User: What surface of UPF0342 protein BK133_09445 does this nanobody cover?

Target: MNIHDKAYELAKALKESEEANLLKLAKEAAQADAEAKSMLDDFRERQAFLQQKMMAGEEPSAEDMEKMNKLYETISANPLIGKLLDAERRFAVVFEDVNRIISDVLKSIVD

Starting nanobody: EVQLVESGGGLVQPGGSLRLSCAASGFTFSYFYMSWVRQAPGKGLEWIGRINTGGEPAYNPSLKSLVTISRDNSKNTLYLQMNSLRAEDTATYYCAKHEPFGFDGGFTLIIAYWGQGTTVTVSS

In silico complex, binder last:
Amino acid sequence: MNIHDKAYELAKALKESEEANLLKLAKEAAQADAEAKSMLDDFRERQAFLQQKMMAGEEPSAEDMEKMNKLYETISANPLIGKLLDAERRFAVVFEDVNRIISDVLKSIVD
Amino acid sequence: EVQLVESGGGLVQPGGSLRLSCAASGFTFSYFYMSWVRQAPGKGLEWIGRINTGGEPAYNPSLKSLVTISRDNSKNTLYLQMNSLRAEDTATYYCAKHEPFGFDGGFTLIIAYWGQGTTVTVSS
């Protein structure tokens, strides 16, 4: 058995999955709509700012958390963004299932 | 609307144990990664751990031996079990809802929604 051949087969299956296709389509649709794209860009920018703050050793406040809650509720109401978030969640499950299968092998070797 | 309501906080003696609950509503709980975070008085946020949709947790390494995160998808509830509590564990504990976001070069989880918190005080 060639491990690299099997790894390429797994990569192909992931790329061709329904979940990957839906994610690609939802991402394209959200990026093609000016309002959805603007809302997503603003959300990503604010989220990135919080991450940079944490990496710099600054700790976000409860006010920062409340601001993110408000923004999340706003973007989630957009139908294109809602579909994108759903597609990302569905693909994340598939990706985590694959990671768990591999991790279980590692656990069996080192335990 | 999304709601995350933490409960189970209160006063506890050093060495004691507490189990916190987070009741979720307004979304399909079983579809989402969830986290616990805390904020001690006068300090910033400290991430405790996250739990995936299948119930497998990952922890802040500094807290791993002290905490257990679990979920019951049939009850839409997230749990945090804390043992051997110390004064420095005094904090407001928050439940948080994740979104997977930004698959550019990898899988990234962000905290998208925060609960109101429940306060734990560890004092003799």
């Amino acid at each position: 058995m060639n491990i690299h051949d099997k790894a390429y087969e797994l990569a192909k299956a992931l790329k061709e999955s329904e979940e990957a296709n839906l994610l690609k389509l939802a991402k394209e649709a959200a990026q093609a709509d000016a309002e959805a794209k603007s809302m997503l860009d603003d959300f990503r920018e604010r989220q990135a700012f919080l991450q940079q703050k944490m990496m710099a050793g600054e700790e976000p406040s409860a006010e920062d958390m409340e601001k993110m809650n408000k923004l999340y509720e706003t973007i989630s109401a957009n139908p294109l963004i809602g579909k994108l978030l759903d597609a990302e969640r569905r693909f994340a499950v598939v990706f985590e299932d694959v990671n768990r299968i591999i991790s279980d092998v590692l656990k069996s070797i080192v335990d | 609307e999304v709601q995350l309501v933490e409960s189970g906080g209160g006063l506890v003696q050093p060495g004691g144990s507490l189990r916190l609950s987070c009741a979720a509503s307004g979304f399909t709980f079983s579809y989402f990664y969830m986290s616990w975070v805390r904020q001690a008085p006068g300090k910033g946020l400290e991430w405790i751990g996250r739990i995936n949709t299948g119930g497998e947790p990952a922890y802040n390494p500094s807290l791993k031996s002290l905490v257990t995160i679990s979920r019951d998808n049939s009850k839409n509830t997230l749990y945090l079990q804390m043992n051997s509590l110390r004064a420095e564990d005094t904090a407001t504990y928050y439940c948080a809802k994740h979104e997977p976001f930004g698959f550019d070069g990898g899988f990234t989880l962000i905290i998208a929604y925060w609960g109101q918190g429940t306060t734990v005080t560890v004092s003799s």

Model: It covers a largely helical surface that mixes hydrophobic and charged side chains. CDR3 lies across target F43, Y72 and the stretch from L85 to F95. CDR1 meets target R89 and E96, CDR2 reaches target R100, and the framework rests against target M65 and N69. Numbering is sequential along each chain, with no antibody scheme. All structures and binding outcomes here are computed predictions, not measurements.

User: What does the replacement Y31E do?

Model: Y31, in CDR1, only grazes target R89. Glutamate is predicted to improve binding. It forms a salt bridge and a backbone hydrogen bond with that arginine, which probably outweigh a close approach to the like charge of target D86 and some lost packing by binder F101. This variant becomes the parent sequence, the best so far and the basis for comparison.

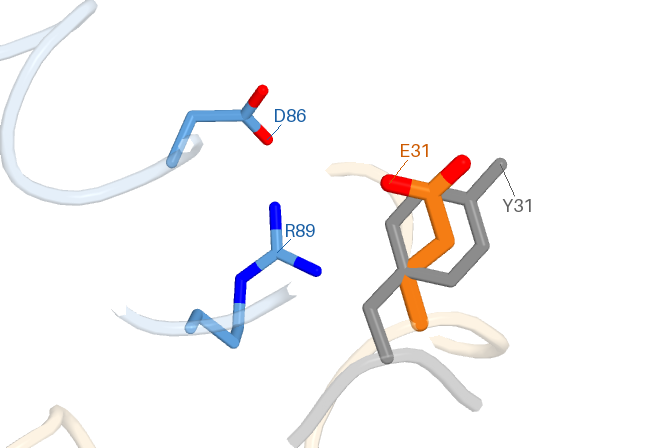
Y31E is shown with target D86 and R89, with the old side chain gray, the new one orange and target residues blue. These views use one predicted model apiece and draw its polar contacts as dashes; the text counts only contacts that most of the models share.

User: And F32S, next door?

Model: F32 rests against target R89. Serine is disfavored by the calculation. It hardly reaches the arginine, so the ring's packing seems useful in this setting. The parent sequence keeps F32.

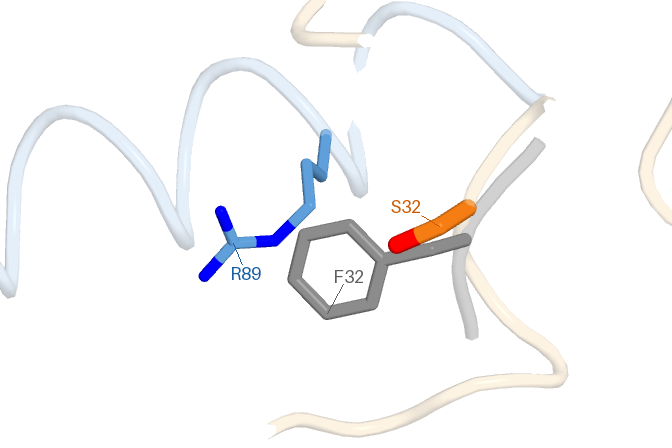
F32S is shown with target R89.

User: What about F103E in CDR3?

Model: F103 leans on target L23. Predicted binding is about the same with glutamate. It finds no lasting partner, but binder G102 gains a backbone hydrogen bond to target E88 and binder F107 meets target F95, perhaps compensating. The replacement is not carried forward.

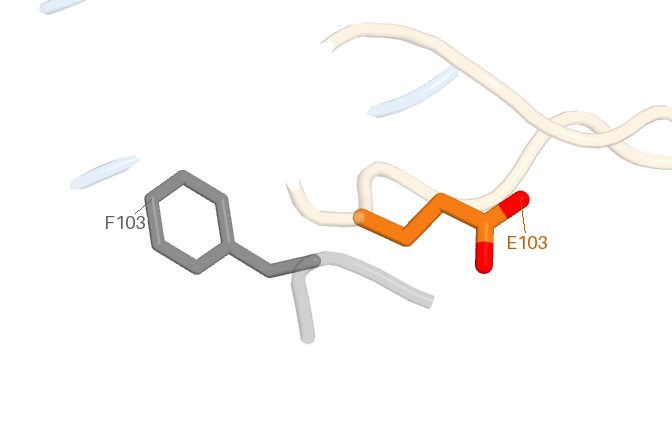
F103E is shown with the old binder laid onto the new pose.

User: How does F107H fare?

Model: This CDR3 ring sits among target L23, E88, F91 and A92. Histidine is expected to hurt. It holds none of those contacts, and the pose shifts, with new contacts forming elsewhere. A smaller, more polar ring probably suits this largely hydrophobic patch poorly, and F107 stays.

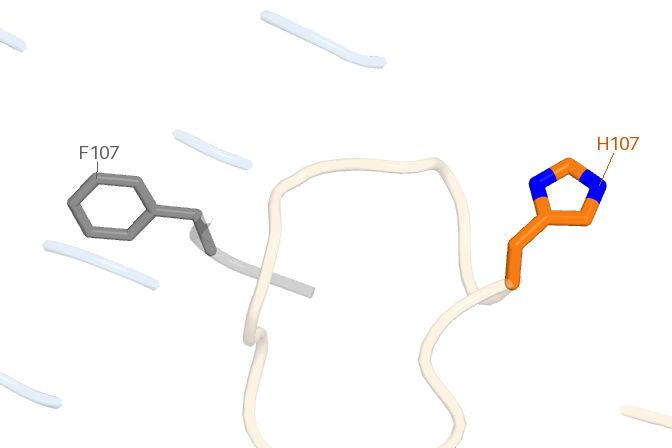
F107H is shown with the old binder superimposed on the new pose.

User: What happens with L109I?

Model: L109, also in CDR3, touches target R89 and A92. Isoleucine underperforms in silico. It keeps neither contact, possibly because branching nearer the backbone changes the fit despite similar size and hydrophobicity. Leucine is retained.

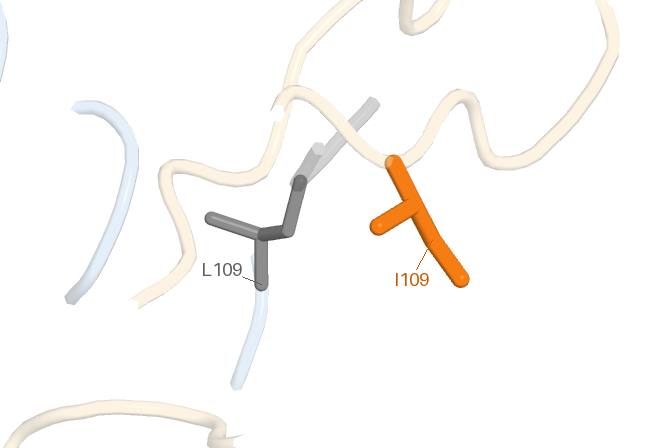
L109I is shown with the old binder overlaid on the new pose.

User: What comes of E56R+G102L?

Model: E56 in CDR2 brushes target R100, while G102 in CDR3 skims target R44 and E88. The pair is favored by the calculation. L102 nestles against target L23, E88 and F91, plausibly filling space that glycine leaves empty. R56 forms a salt bridge with target D104 and lies against target R100 despite their like charges. Both enter the parent sequence, and this round cannot separate their contributions.

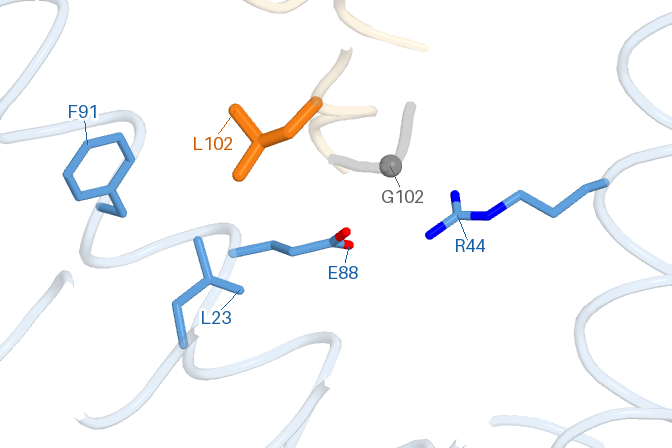
G102L is shown with target L23, R44, E88 and F91.

User: And H98L?

Model: H98 in CDR3 has no persistent contact with the target. Predicted binding is stronger with leucine. It has none either, so direct contacts do not explain the result. Elsewhere, hydrogen bonds appear from binder Q39 to the target E58 backbone, between the backbones of binder L45 and target M54, and from binder N52 to target E96. The effect may work through the loop's shape. L98 is carried forward.

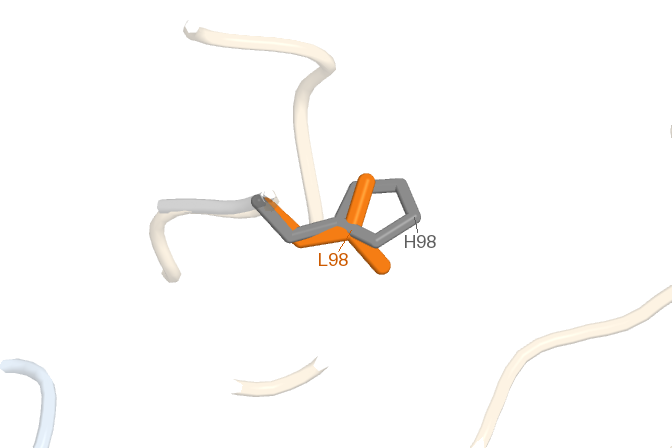
H98L is shown with no target residue close enough to draw.

User: What does E99M do?

Model: E99 in CDR3 forms a salt bridge with target R89, hydrogen-bonds to target Y72, and lies against that ring and target L85. Methionine is predicted to impair binding. It touches target F43, Y72 and L85 but makes neither polar interaction, suggesting that packing alone is a poor substitute. E99 remains.

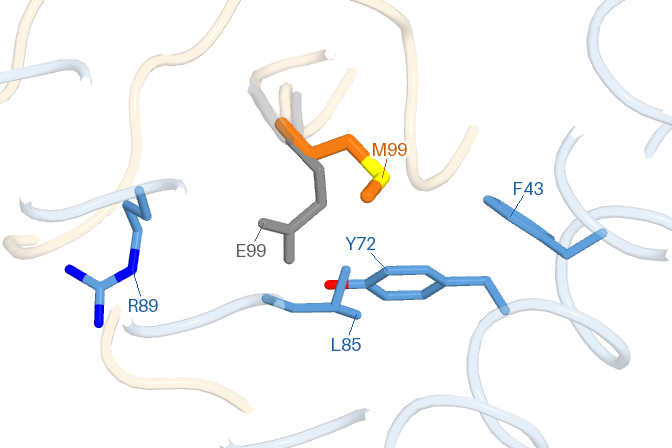
E99M is shown with target F43, Y72, L85 and R89.

User: How about Y33H in CDR1?

Model: Y33 lies against target E96 and hydrogen-bonds to it. Predicted binding is weaker with histidine. Only a glancing contact survives, probably because the shorter side chain cannot reach as far as tyrosine's hydroxyl. The parent sequence is unchanged.

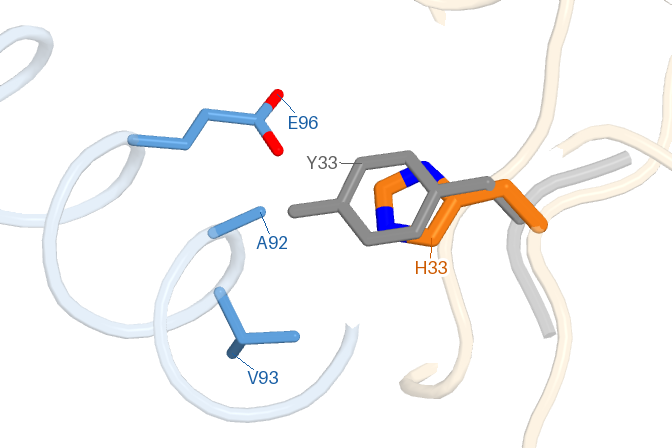
Y33H is shown with target A92, V93 and E96.

User: What is the result for K97Y?

Model: K97, at the base of CDR3, both hydrogen-bonds to target Y72 and lies alongside it. Tyrosine is strongly disfavored by the calculation. The packing persists but the hydrogen bond goes, and binder Y113 loses its own contact with target Y72. The bulky ring may disrupt this cluster, and K97 is kept.

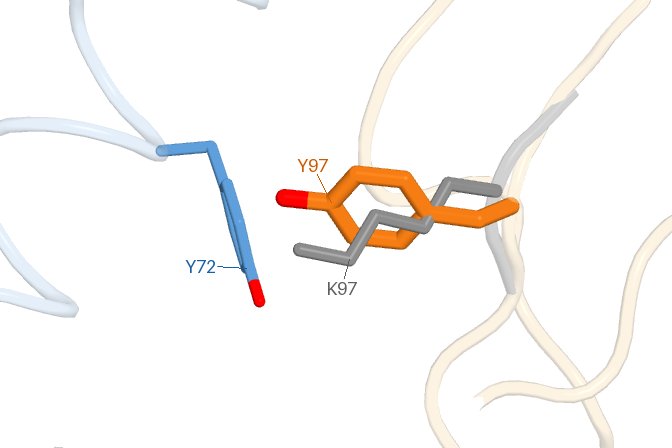
K97Y is shown with target Y72.

User: What does F103E do in the current parent sequence?

Model: Here F103 has no consistent partner on the target. Glutamate is expected to help. It forms a salt bridge with target R44, and binder L45 gains contact with target M55. Unlike in the earlier round, the ring has no contact to give up, perhaps because binder L102 now covers target L23. A replacement's value can thus depend on its neighbors. E103 joins the parent sequence.

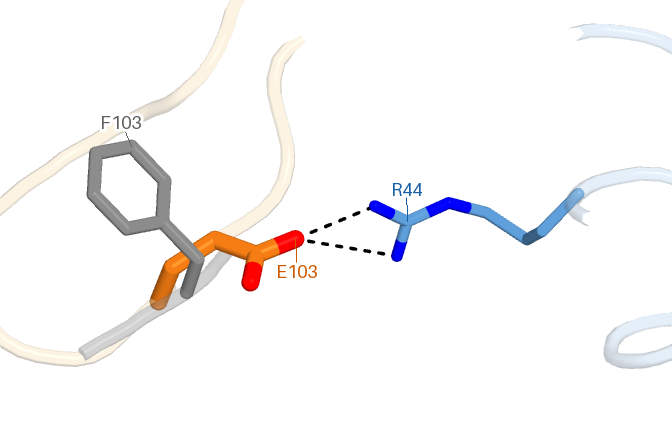
F103E is shown with target R44.

User: And T53Y in CDR2?

Model: T53 just reaches target V93. Tyrosine leaves predicted binding essentially unchanged. It sits more fully against that valine, and binder L102 gains contacts with target K27 and F91, so added contacts alone do not account for the outcome. T53 stays.

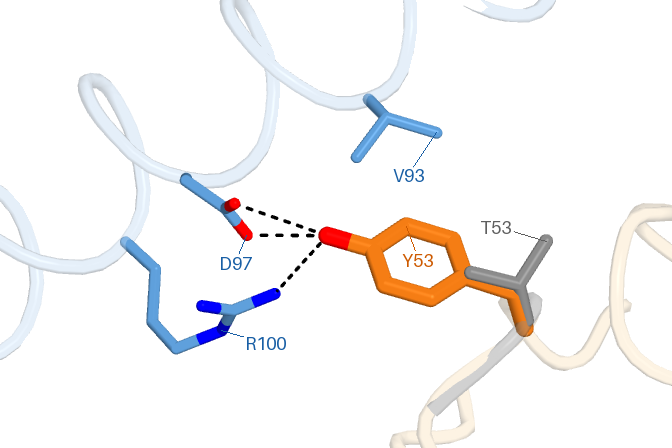
T53Y is shown with target V93, D97 and R100.

User: How does E99Y compare?

Model: E99 links target Y72 and R89 through polar interactions while touching target L85. Tyrosine underperforms by a wide margin in silico. It keeps the leucine contact and hydrogen-bonds to target E88, but both original links vanish, as do framework hydrogen bonds from binder V2 and Q39. Lost charge and added bulk probably both contribute. Glutamate is retained.

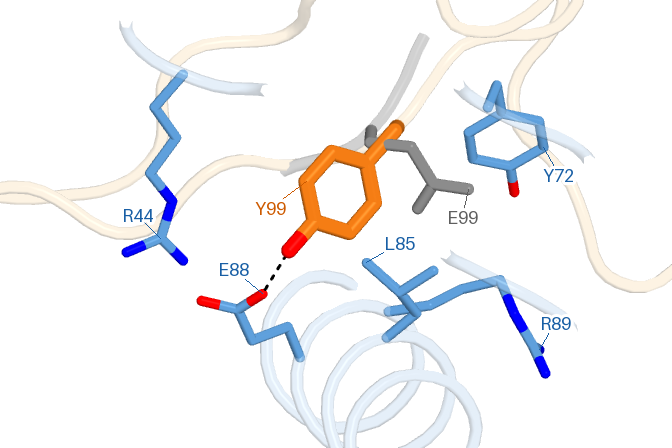
E99Y is shown with target R44, Y72, L85, E88 and R89.

User: What about F32S on this parent sequence?

Model: F32 still rests against target R89. This time the calculation shows no clear preference. Serine loses that contact, while binder Y33 gains one with target A92 and binder P100 with target E88. These may offset the loss, making the ring's value dependent on context. F32 remains in place.

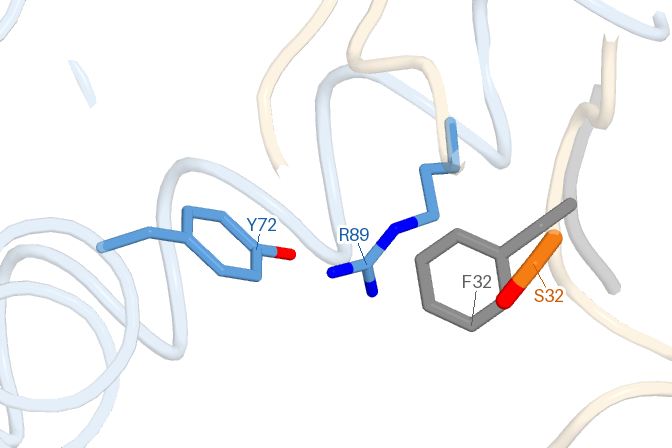
F32S is shown with target Y72 and R89.

User: What happens with Y113N?

Model: Y113, at the end of CDR3, spreads over target N69, Y72 and E73. Predicted binding is much weaker with asparagine. It only brushes those residues, and binder K97 loses its hydrogen bond to target Y72. The ring probably both covers this helix and supports the nearby lysine. The replacement is dropped.

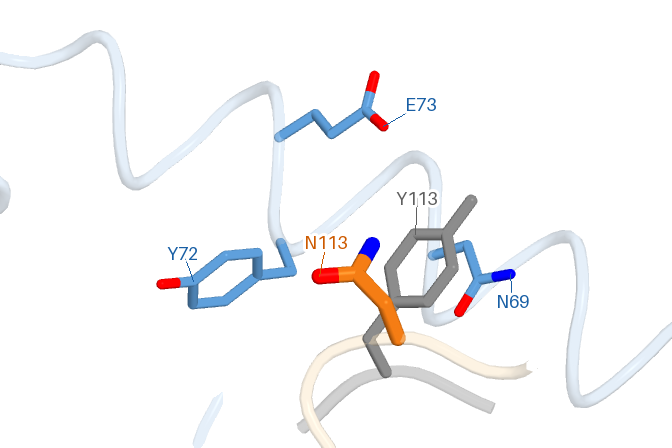
Y113N is shown with target N69, Y72 and E73.

User: And Y113T?

Model: The tyrosine starts from the same contacts with target N69, Y72 and E73. Threonine is predicted to impair binding. It holds only target N69, and the hydrogen bond from binder K97 again disappears. That remaining packing may explain a smaller penalty than asparagine's, but neither short side chain matches the ring. Y113 stays.

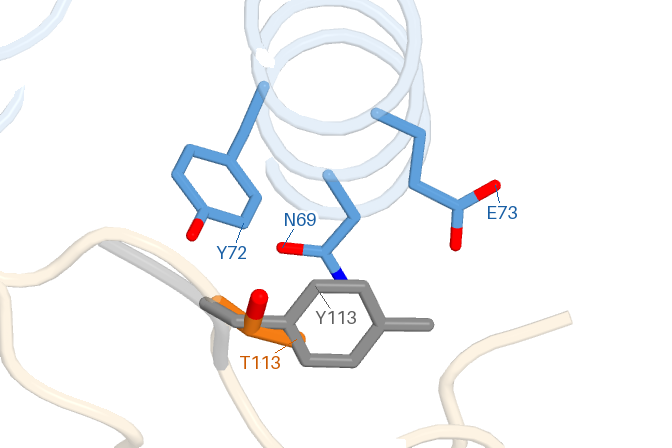
Y113T is shown with target N69, Y72 and E73.

User: What does E99P give?

Model: E99 engages target Y72, L85 and R89 as before. Proline is expected to hurt severely. The calculation cannot place this variant on the target with confidence, so no new contacts can be described. Proline removes the carboxylate and restricts the backbone, which might distort CDR3. The parent sequence keeps E99.

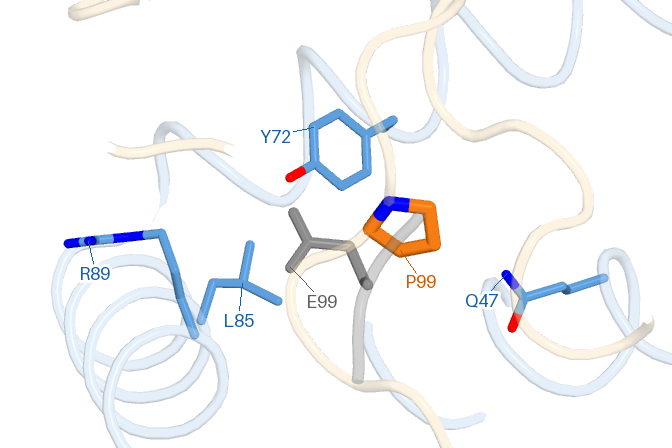
E99P is shown with target Q47, Y72, L85 and R89.

User: How does F107N fare?

Model: F107 now lies against target F91, A92 and F95. Asparagine is disfavored by the calculation. It has no lasting hold on the target, and binder F101 and L102 lose some hydrophobic contacts. As with histidine, a smaller polar group seems ill suited to this patch. F107 is retained.

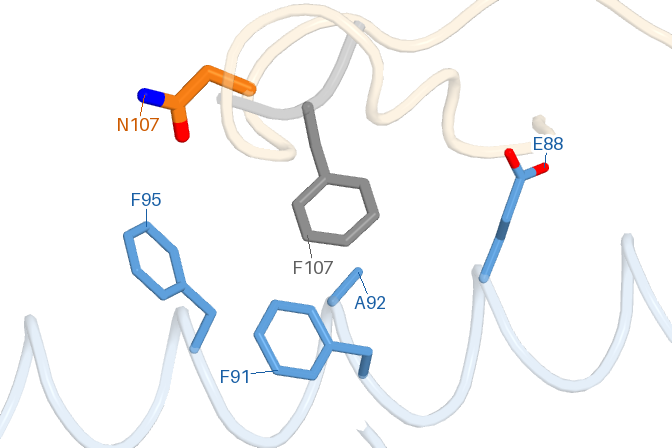
F107N is shown with target E88, F91, A92 and F95.

User: Which design ranks highest overall?

Model: The one carrying Y31E+E56R+H98L+G102L+F103E. It far outperforms the start in silico, and its interface is predicted with confidence.

Final nanobody: EVQLVESGGGLVQPGGSLRLSCAASGFTFSEFYMSWVRQAPGKGLEWIGRINTGGRPAYNPSLKSLVTISRDNSKNTLYLQMNSLRAEDTATYYCAKLEPFLEDGGFTLIIAYWGQGTTVTVSS

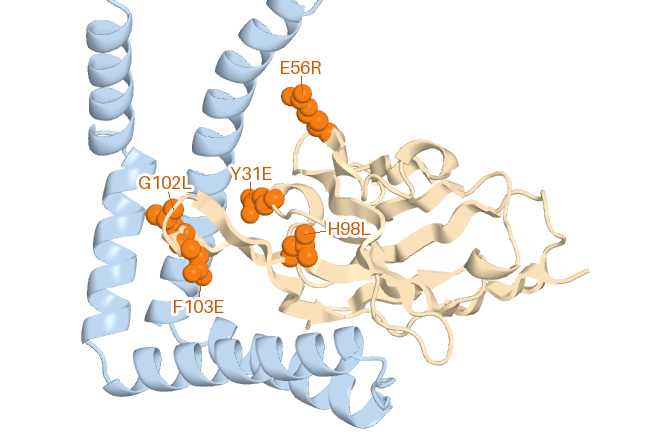
The whole final complex is shown with the target pale blue, the binder pale orange and side chains that differ from the start as orange spheres.

User: What does this target want from a binder?

Model: The predictions favor a precise arrangement around target Y72 and R89: glutamate at binder position 99 to link them, lysine at 97 to hydrogen-bond to the tyrosine, and an aromatic ring at 113 to cover its helix. The largest predicted losses come at these positions. They also favor phenylalanine at binder 107 against target F91, A92 and F95, tyrosine at 33 to reach target E96, and leucine at 98 and 109, with 98 apparently acting indirectly.

Glutamate is favored at binder 31, although its salt bridge to target R89 does not persist in the final model, and at 103 when it can pair with target R44. Binder R56 and L102 are supported only as a pair, while the ring at 32 matters in one setting and little in another.

The calculations argue against trading the charge at binder 99 for a hydrophobic, aromatic or rigid residue, putting a bulky ring at 97, or placing smaller polar side chains at 33, 107 or 113.